# Designing a nanobody against the toxin RelE

The target is the addiction module toxin RelE, from an unclassified member of Candidatus Omnitrophota.

Target sequence: MYNLEISPSAFKYLEQLTKKHKNVADRIAYSLDRLRTEPLMGKKLMGELKGLRSLRVGDYRVIYCVVARKILIQVIKIGHRREIYT

Starting nanobody, numbered sequentially along the chain: QVQLVESGGGLVQAGGSLRLSCAASGSISSIETMGWYRQAPGKERELVAAIYTKAGLLYYADSVKGRFTISRDNAKNTVYLQMNSLKPEDTAVYYCAARLSLSPDKYWGQGTQVTVSS

Folding the sequences together gives this model.
């Protein structure tokens, strides 16, 4: 089972989302918890984001990477699908 | 309302270990995050480690990554900070904090002193 770590920016985003849209934040949290047993379920990213994966949660996206050597998932960014890749 | 009670601080030599505990009571089902902050004399309070309770999602400041481990015992409503390989610069008052859903404010414990001697 993988551990989850989160970047400062993604942590702040999730806290803000929890305050404003708790149900969405809970869905994101639930989907992130699934990564602990299904680390590869997010879509592989290409180009400048090669090595990262994108997990879809409704209109939101979670950008993460898998550090298999450490049995670790690093959540890099969380955002709305229209904004996440800018 | 949430009450937070820290324990486990003390004096330790450099290279040593301490385990901090933070027991939460009250309206604990609404806690979204729990974590540890620290404040050294003359410095701002800084976030050291945190857990997002619904996902077990862990945050660590770069200065403690690999040395500190945050964990939670849901049955006891307690969050722990295992501090290994302690350095003099880890000397600070360590505060437990919780953020509730729909609240902009954090709840704080009273703090526990950690002193690391060279």
């Amino acid at each position: 089972m993988y551990n989850l770590e989160i970047s400062p920016s993604a942590f702040k985003y999730l806290e803000q989302l929890t305050k404003k849209h708790k149900n969405v934040a809970d869905r994101i949290a639930y989907s992130l918890d699934r990564l602990r047993t299904e680390p590869l379920m997010g879509k592989k990213l290409m180009g400048e984001l090669k090595g990262l994966r994108s997990l879809r949660v409704g209109d939101y996206r979670v950008i993460y990477c898998v550090v298999a050597r450490k049995i670790l998932i690093q959540v890099i960014k969380i955002g709305h699908r229209r904004e996440i890749y800018t | 309302q949430v009450q937070l009670v820290e324990s486990g601080g003390g004096l330790v030599q450099a290279g040593g270990s301490l385990r901090l505990s933070c027991a939460a009571s009250g309206s604990i089902s609404s806690i979204e995050t729990m974590g540890w902050y620290r404040q050294a004399p003359g410095k701002e309070r800084e976030l050291v480690a945190a857990i997002y309770t619904k996902a077990g999602l862990l945050y660590y400041a770069d200065s403690v990554k690999g040395r500190f481990t945050i964990s939670r015992d849901n049955a006891k409503n307690t969050v722990y900070l295992q501090m290994n390989s302690l350095k003099p610069e880890d000397t600070a008052v360590y505060y437990c904090a919780a953020r509730l859903s729909l609240s902009p404010d954090k709840y704080w414990g009273q703090g526990t002193q950690v002193t690391v001697s060279s």

Every structure here is computed, as is every verdict on whether binding rises, falls or holds; nothing is measured.

1. True or false: Lys106Tyr, in CDR3, would cost the starting nanobody some of its binding? Prediction: false, it gains binding. The starting design cannot be placed on the target with confidence, so there are no old contacts to compare. In the variant, Tyr106 hydrogen bonds to Glu15 on a target helix, and its long, rigid side chain may help anchor the loop. This design becomes the parent, the best so far and the base for further replacements.

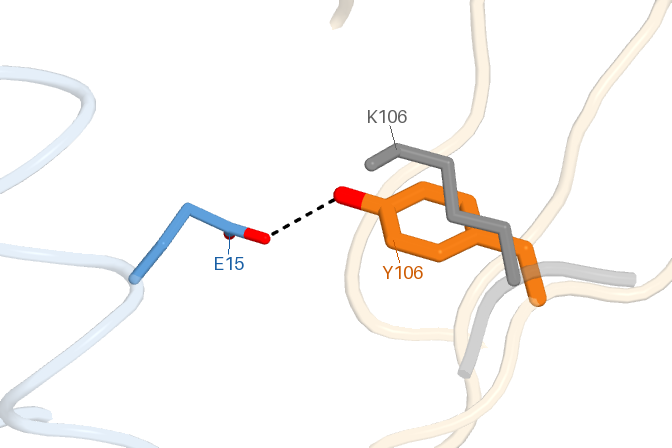
Lys106Tyr beside target Glu15, with the old side chain in gray, the new one in orange and target residues in blue. Here and below, any dashes link polar atoms that lie close in one sampled model; the text follows the consensus of the predictions, so the two can differ.

2. Does Tyr52Val, in CDR2, compromise binding? Prediction: yes, binding is compromised. The parent's Tyr52 rests against the target's Leu14, while the valine variant has no dependable position on the target. Valine is hydrophobic but much shorter, and probably cannot cover the surface that the ring does. Tyr52 stays.

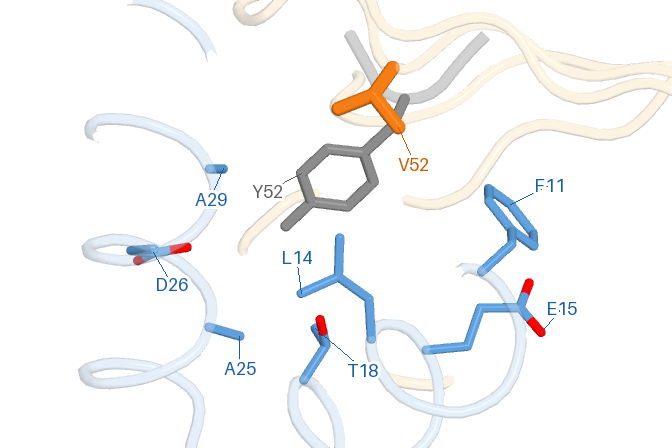
Tyr52Val among target residues including Phe11, Leu14, Thr18 and Ala29.

3. Does the Met34Ile variant, altered in CDR1, show enhanced affinity over the parent? Prediction: yes, greatly enhanced. The contacts don't explain it: neither side chain steadily touches the target, and binder Tyr59 even loses its contact with target Ser7. This position usually faces a nanobody's core, so the stiffer, branched isoleucine may help by steadying the loop from beneath. Ile34 is carried forward.

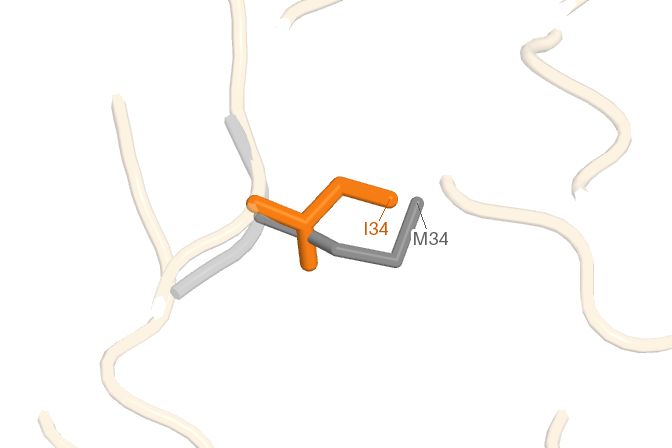
Met34Ile, with no target residue near enough to be drawn.

4. True or false: Ala50Phe, in CDR2, would weaken the binder's hold? Prediction: true, and by a large margin. Ala50 only grazes the target's Phe11, whereas Phe50 lies against it. Pairing two aromatic rings looks attractive, but the likely trouble is space: a small alanine leaves room for Phe11, and a second ring may crowd it. The parent keeps Ala50.

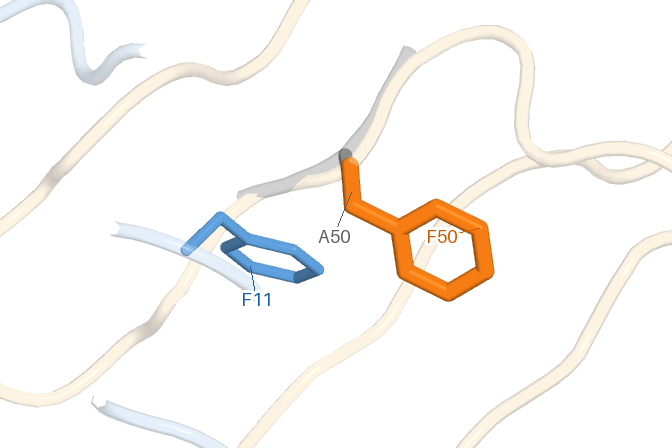
Ala50Phe next to target Phe11.

5. Does binding suffer with Arg99Gln, in CDR3? Prediction: yes, severely. Arg99 forms a salt bridge with the target's Glu15, and with glutamine there the complex can no longer be modelled reliably. Glutamine can hydrogen bond, but it is shorter and uncharged, which suggests that polarity alone is not enough opposite this acid. Arg99 is retained.

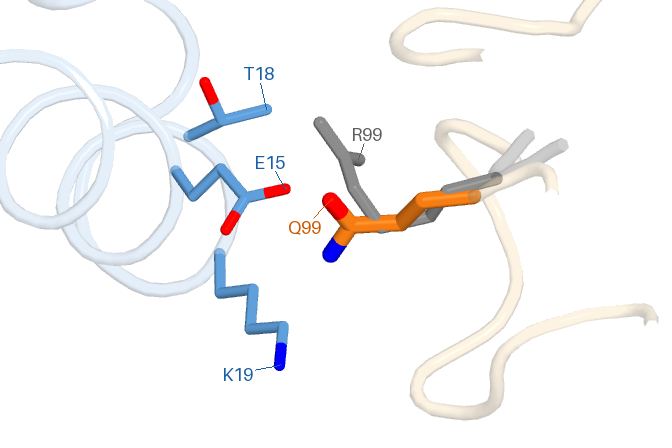
Arg99Gln with target Glu15, Thr18 and Lys19.

6. Does Glu32Arg, in CDR1, give higher affinity than the parent? Prediction: no, far lower. Glu32 makes a salt bridge with target Lys22 while sitting near the like-charged target Asp26. Arginine reverses the arrangement, pairing with Asp26 and lying close to Lys22, and it also touches target Thr18.

The exchange looks even until we check the neighbors. Binder Lys54 loses its own salt bridge to Asp26, though it also escapes Lys22, and binder Leu102 loses contact with Lys22. Arginine seems to take over a partner that was already served while leaving Lys22 without its acid. Glu32 stays.

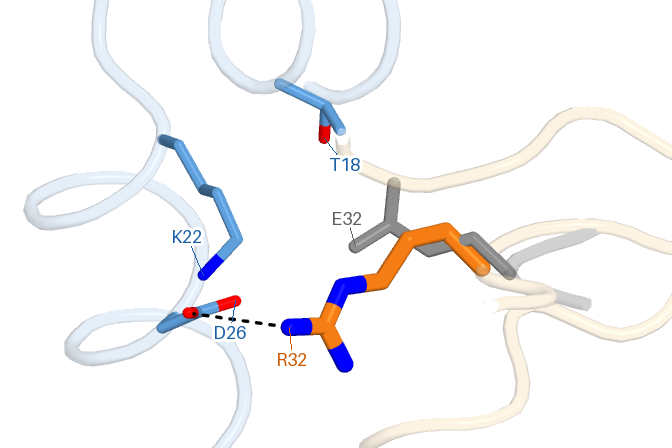
Glu32Arg with target Thr18, Lys22 and Asp26.

7. True or false: Glu32Lys would cost the binder some of its binding? Prediction: true, a great deal is lost. The glutamate that paired with target Lys22 is gone, and the variant settles into no trustworthy arrangement with the target. Lysine and arginine differ in shape but share a positive charge, so the charge is the likelier cause of both results. The parent is unchanged.

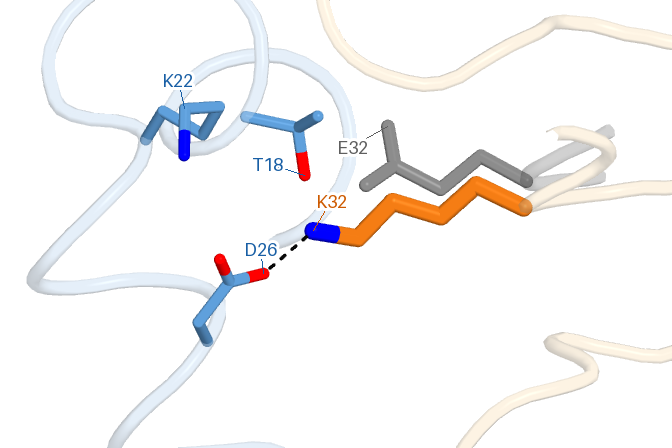
Glu32Lys with target Thr18, Lys22 and Asp26.

8. Is binding compromised by Arg99Tyr? Prediction: yes, heavily. Tyrosine leans against the target's Lys19 but gives up the salt bridge with Glu15, and binder Leu102 comes away from target Lys22. Neither an amide nor an aromatic ring has stood in for arginine, which points to the charge pair with Glu15 as what matters. Arg99 remains.

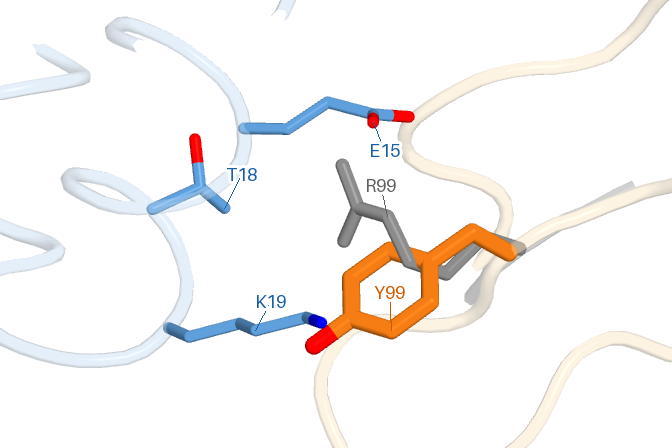
Arg99Tyr with target Glu15, Thr18 and Lys19.

9. Does the Thr33Ile variant, altered in CDR1, bind more tightly than the parent? Prediction: yes, more tightly. Thr33 touches the target's Phe11 and hydrogen bonds to Glu15. Isoleucine gives up that bond and fits against both residues. Its larger nonpolar surface plausibly suits Phe11, and Glu15 can probably spare the hydroxyl because binder Arg99 and Tyr106 also serve it.

Contacts shift around target Thr18 too. Binder Glu32 now touches it, Arg99 gains a hydrogen bond to it, and Tyr52 trades its hydrogen bond for nonpolar contact. Ile33 joins the parent.

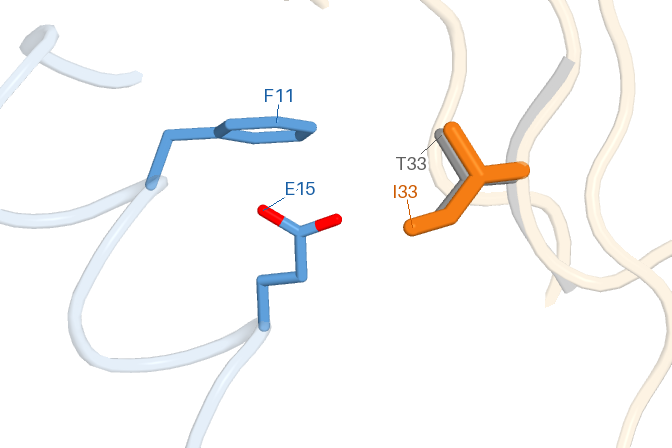
Thr33Ile against target Phe11 and Glu15.

10. True or false: Leu57Val/Ser103Glu, in CDR2 and CDR3 respectively, would reduce binding? Prediction: false, binding improves. Leu57 touches the target's Leu4, Ile6 and Leu32, while the shorter valine keeps only the first two, both on a target strand. Binder Ala50 now sits firmly against target Phe11, and Tyr59 regains target Ser7. Position 103 has no lasting target contact as either serine or glutamate.

Valine favors an extended backbone and might let CDR2 settle closer along that strand. The replacements arrive together, however, so neither can be given the credit. Both are carried forward.

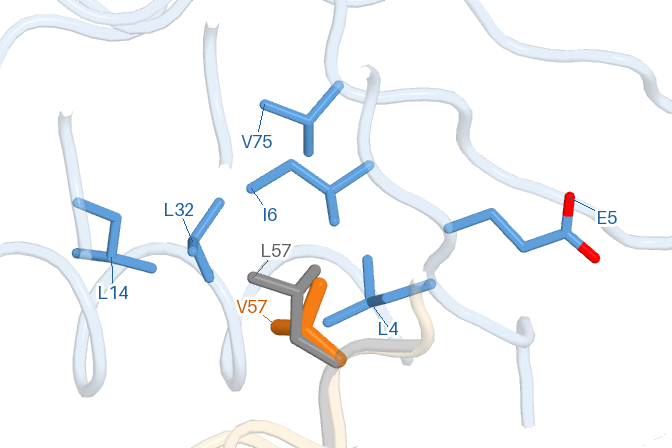
Leu57Val among target residues including Leu4, Ile6 and Leu32.

11. Does Leu102Gly, in CDR3, compromise binding? Prediction: no, binding is about the same. Leu102 lies against the target's Lys22, and glycine, with no side chain, has no steady contact at all. A leucine resting on a flexible lysine apparently contributes little. With nothing gained, the parent keeps Leu102.

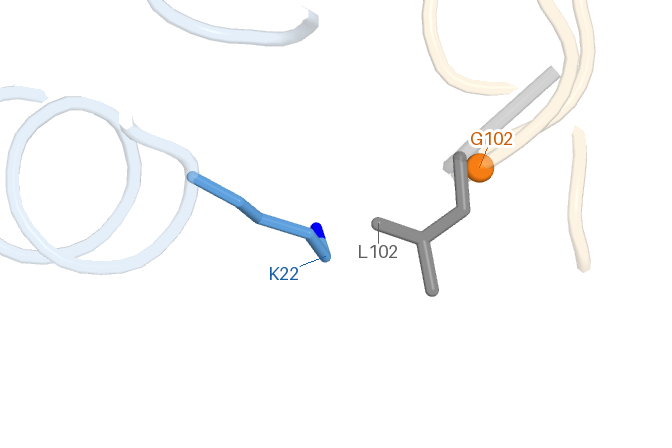
Leu102Gly beside target Lys22.

12. Does the Gly56Asp variant, altered in CDR2, show enhanced affinity over the parent? Prediction: yes, enhanced. Both residues hydrogen bond through the backbone to the target's Arg36, so the contacts alone don't account for the gain. Aspartate puts a negative charge near that arginine and is less flexible than glycine. Either might help, although no salt bridge appears. Asp56 enters the parent.

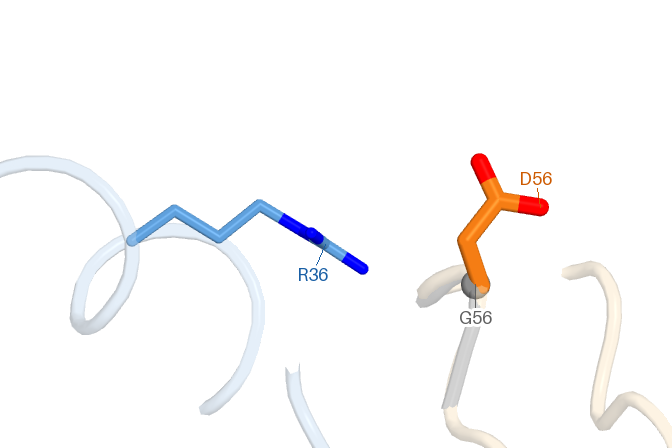
Gly56Asp beside target Arg36.

13. True or false: Leu102Gly would cost binding now that the parent carries Asp56? Prediction: false, binding is roughly retained. The contact with target Lys22 again disappears along with the leucine side chain, at no clear cost. Seeing this in two parents strengthens the case that the contact is dispensable. The replacement is not adopted.

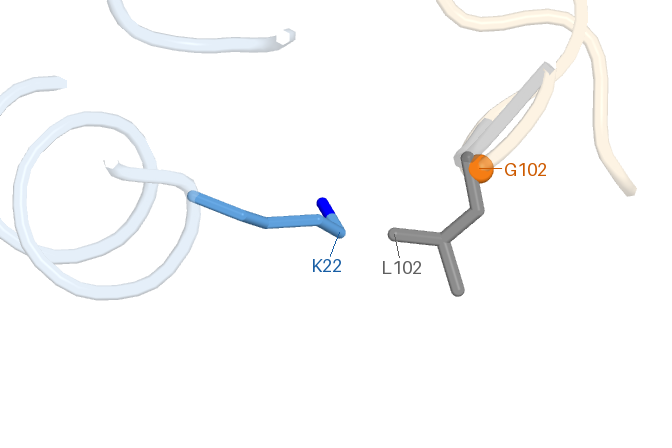
Leu102Gly and target Lys22, in the parent carrying Asp56.

14. Does Glu32Arg compromise binding in the current parent? Prediction: yes, badly. Both side chains touch target Thr18, but arginine again swaps the salt bridge with Lys22 for one with Asp26 and brings its positive charge near Lys22. Binder Lys54 again parts from both of those residues.

Elsewhere, binder Tyr52 returns to hydrogen bonding with Thr18 in place of nonpolar contact, Arg99 presses against target Glu15, and Ser101 against Lys22. These adjustments evidently cannot make up for the rearranged charges. Glu32 is kept.

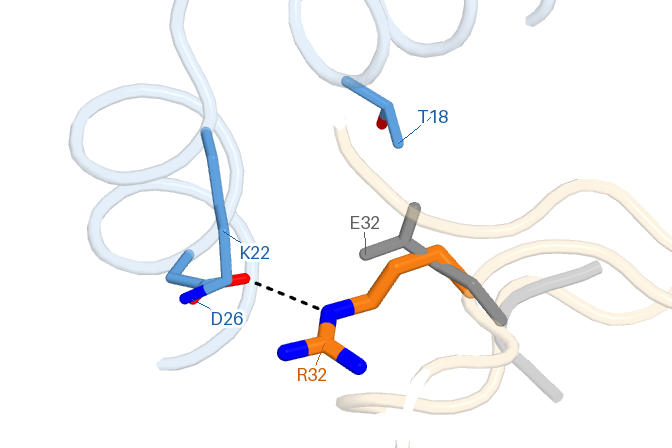
Glu32Arg with target Thr18, Lys22 and Asp26, in the parent carrying Asp56.

15. Does Tyr52Val raise affinity over the current parent? Prediction: no, affinity is diminished. Tyr52 here spans the target's Leu14, Thr18 and Ala29. Valine keeps Leu14 and picks up Phe11 but reaches neither Thr18 nor Ala29. This agrees with trial 2 and suggests that the ring earns its place by reaching across the helical surface. Tyr52 stays.

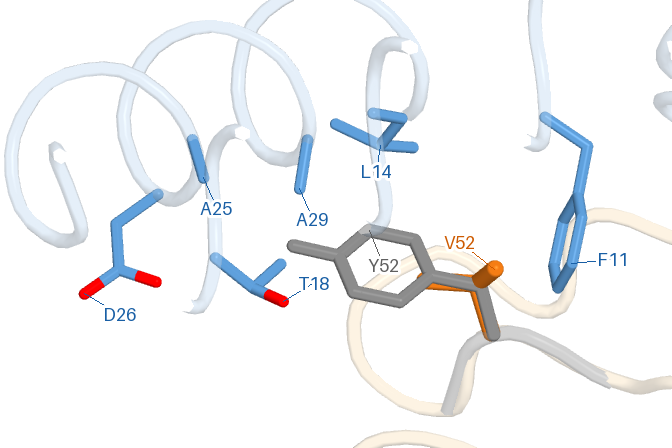
Tyr52Val with target Phe11, Leu14, Thr18 and Ala29 among the residues drawn.

16. True or false: Pro104Glu, in CDR3, would cost the binder some binding? Prediction: false, binding is about unchanged. Proline only brushes the target's Lys19, and glutamate does the same. An acid near a lysine could form a salt bridge, but none appears, perhaps because both side chains are free to face the solvent. The parent keeps Pro104.

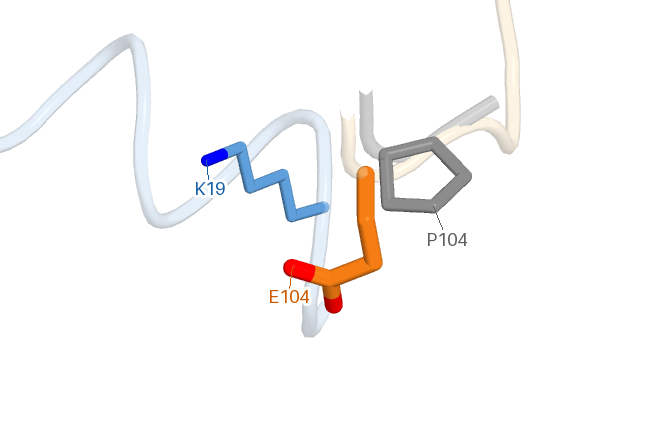
Pro104Glu near target Lys19.

17. Is binding compromised by Glu32Arg/Pro104Glu? Prediction: yes, greatly. Arg32 once more pairs with target Asp26 and sits near the like charge of Lys22, this time also losing Thr18, while Glu104 just skims target Lys19. Binder Lys54 leaves Asp26 and Lys22, and Tyr59 leaves target Ser7.

Binder Ala55 gains a contact with target Asp33, Ser101 gains one with Lys22, and Leu102 forms a backbone hydrogen bond with Thr18, yet these do not compensate. Trials 14 and 16 test each replacement alone in this same parent, and they point to Glu32Arg as the cause. Neither is kept.

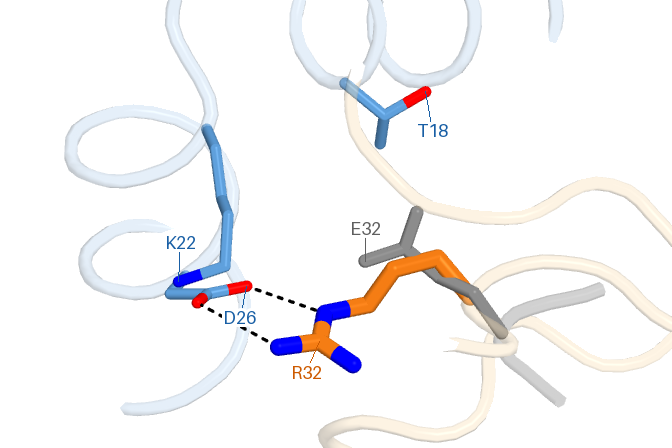
Glu32Arg from the double variant, with target Thr18, Lys22 and Asp26.

18. Does the Leu102Gln variant show enhanced affinity over the parent? Prediction: no, comparable. Glutamine lies against the target's Lys22 much as leucine does. Hydrophobic, polar and absent side chains all fare alike here, so the position appears tolerant. Leu102 stays.

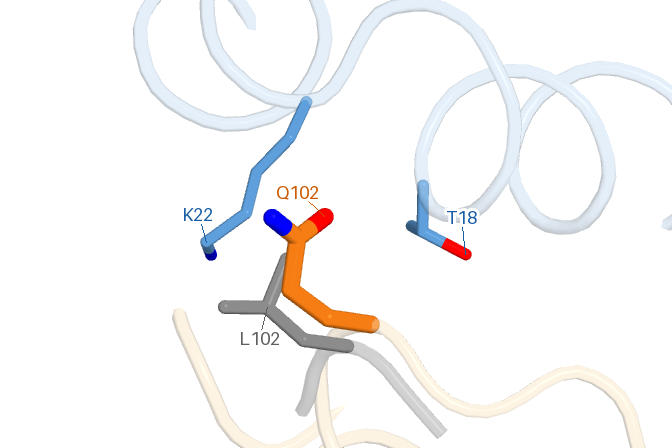
Leu102Gln with target Thr18 and Lys22.

The best design overall is the one from trial 12, carrying Thr33Ile/Met34Ile/Gly56Asp/Leu57Val/Ser103Glu/Lys106Tyr. It is predicted to bind far better than the starting nanobody, and its interface is modelled with confidence.

Final sequence: QVQLVESGGGLVQAGGSLRLSCAASGSISSIEIIGWYRQAPGKERELVAAIYTKADVLYYADSVKGRFTISRDNAKNTVYLQMNSLKPEDTAVYYCAARLSLEPDYYWGQGTQVTVSS

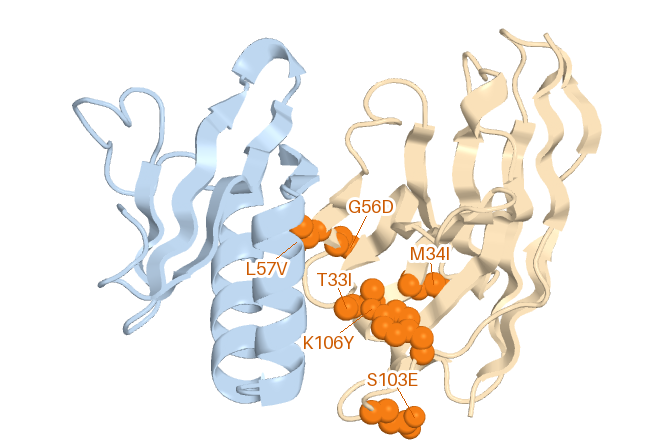
The final complex, with the target in pale blue, the binder in pale orange and side chains that differ from the start as orange spheres.

So what does this target want from a binder? The predictions favor well-placed charges along its helical face: an arginine at binder position 99 and a tyrosine at 106 for target Glu15, and a glutamate at 32 for target Lys22, leaving target Asp26 to binder Lys54.

They also favor closely fitted nonpolar contacts. Target Phe11 is met by binder Ile33, Leu47, Tyr59 and the small Ala50, while the ring of Tyr52 reaches target Leu14, Thr18 and Ala29. Along the target strand, binder Val57 touches Leu4 and Ile6, Leu58 pairs with their backbone, and Tyr60 rests against Glu5. The contacts of Leu47, Leu58, Tyr59 and Tyr60 come from the model alone, since those residues were never varied. Aspartate is preferred to glycine at binder position 56, beside target Arg36, and isoleucine to methionine at 34, away from the target.

The predictions argue against a positive charge at binder position 32, a neutral substitute for Arg99, a bulky ring at 50 and a short side chain at 52. Positions 102 and 104 accept the replacements tried with little predicted change in binding.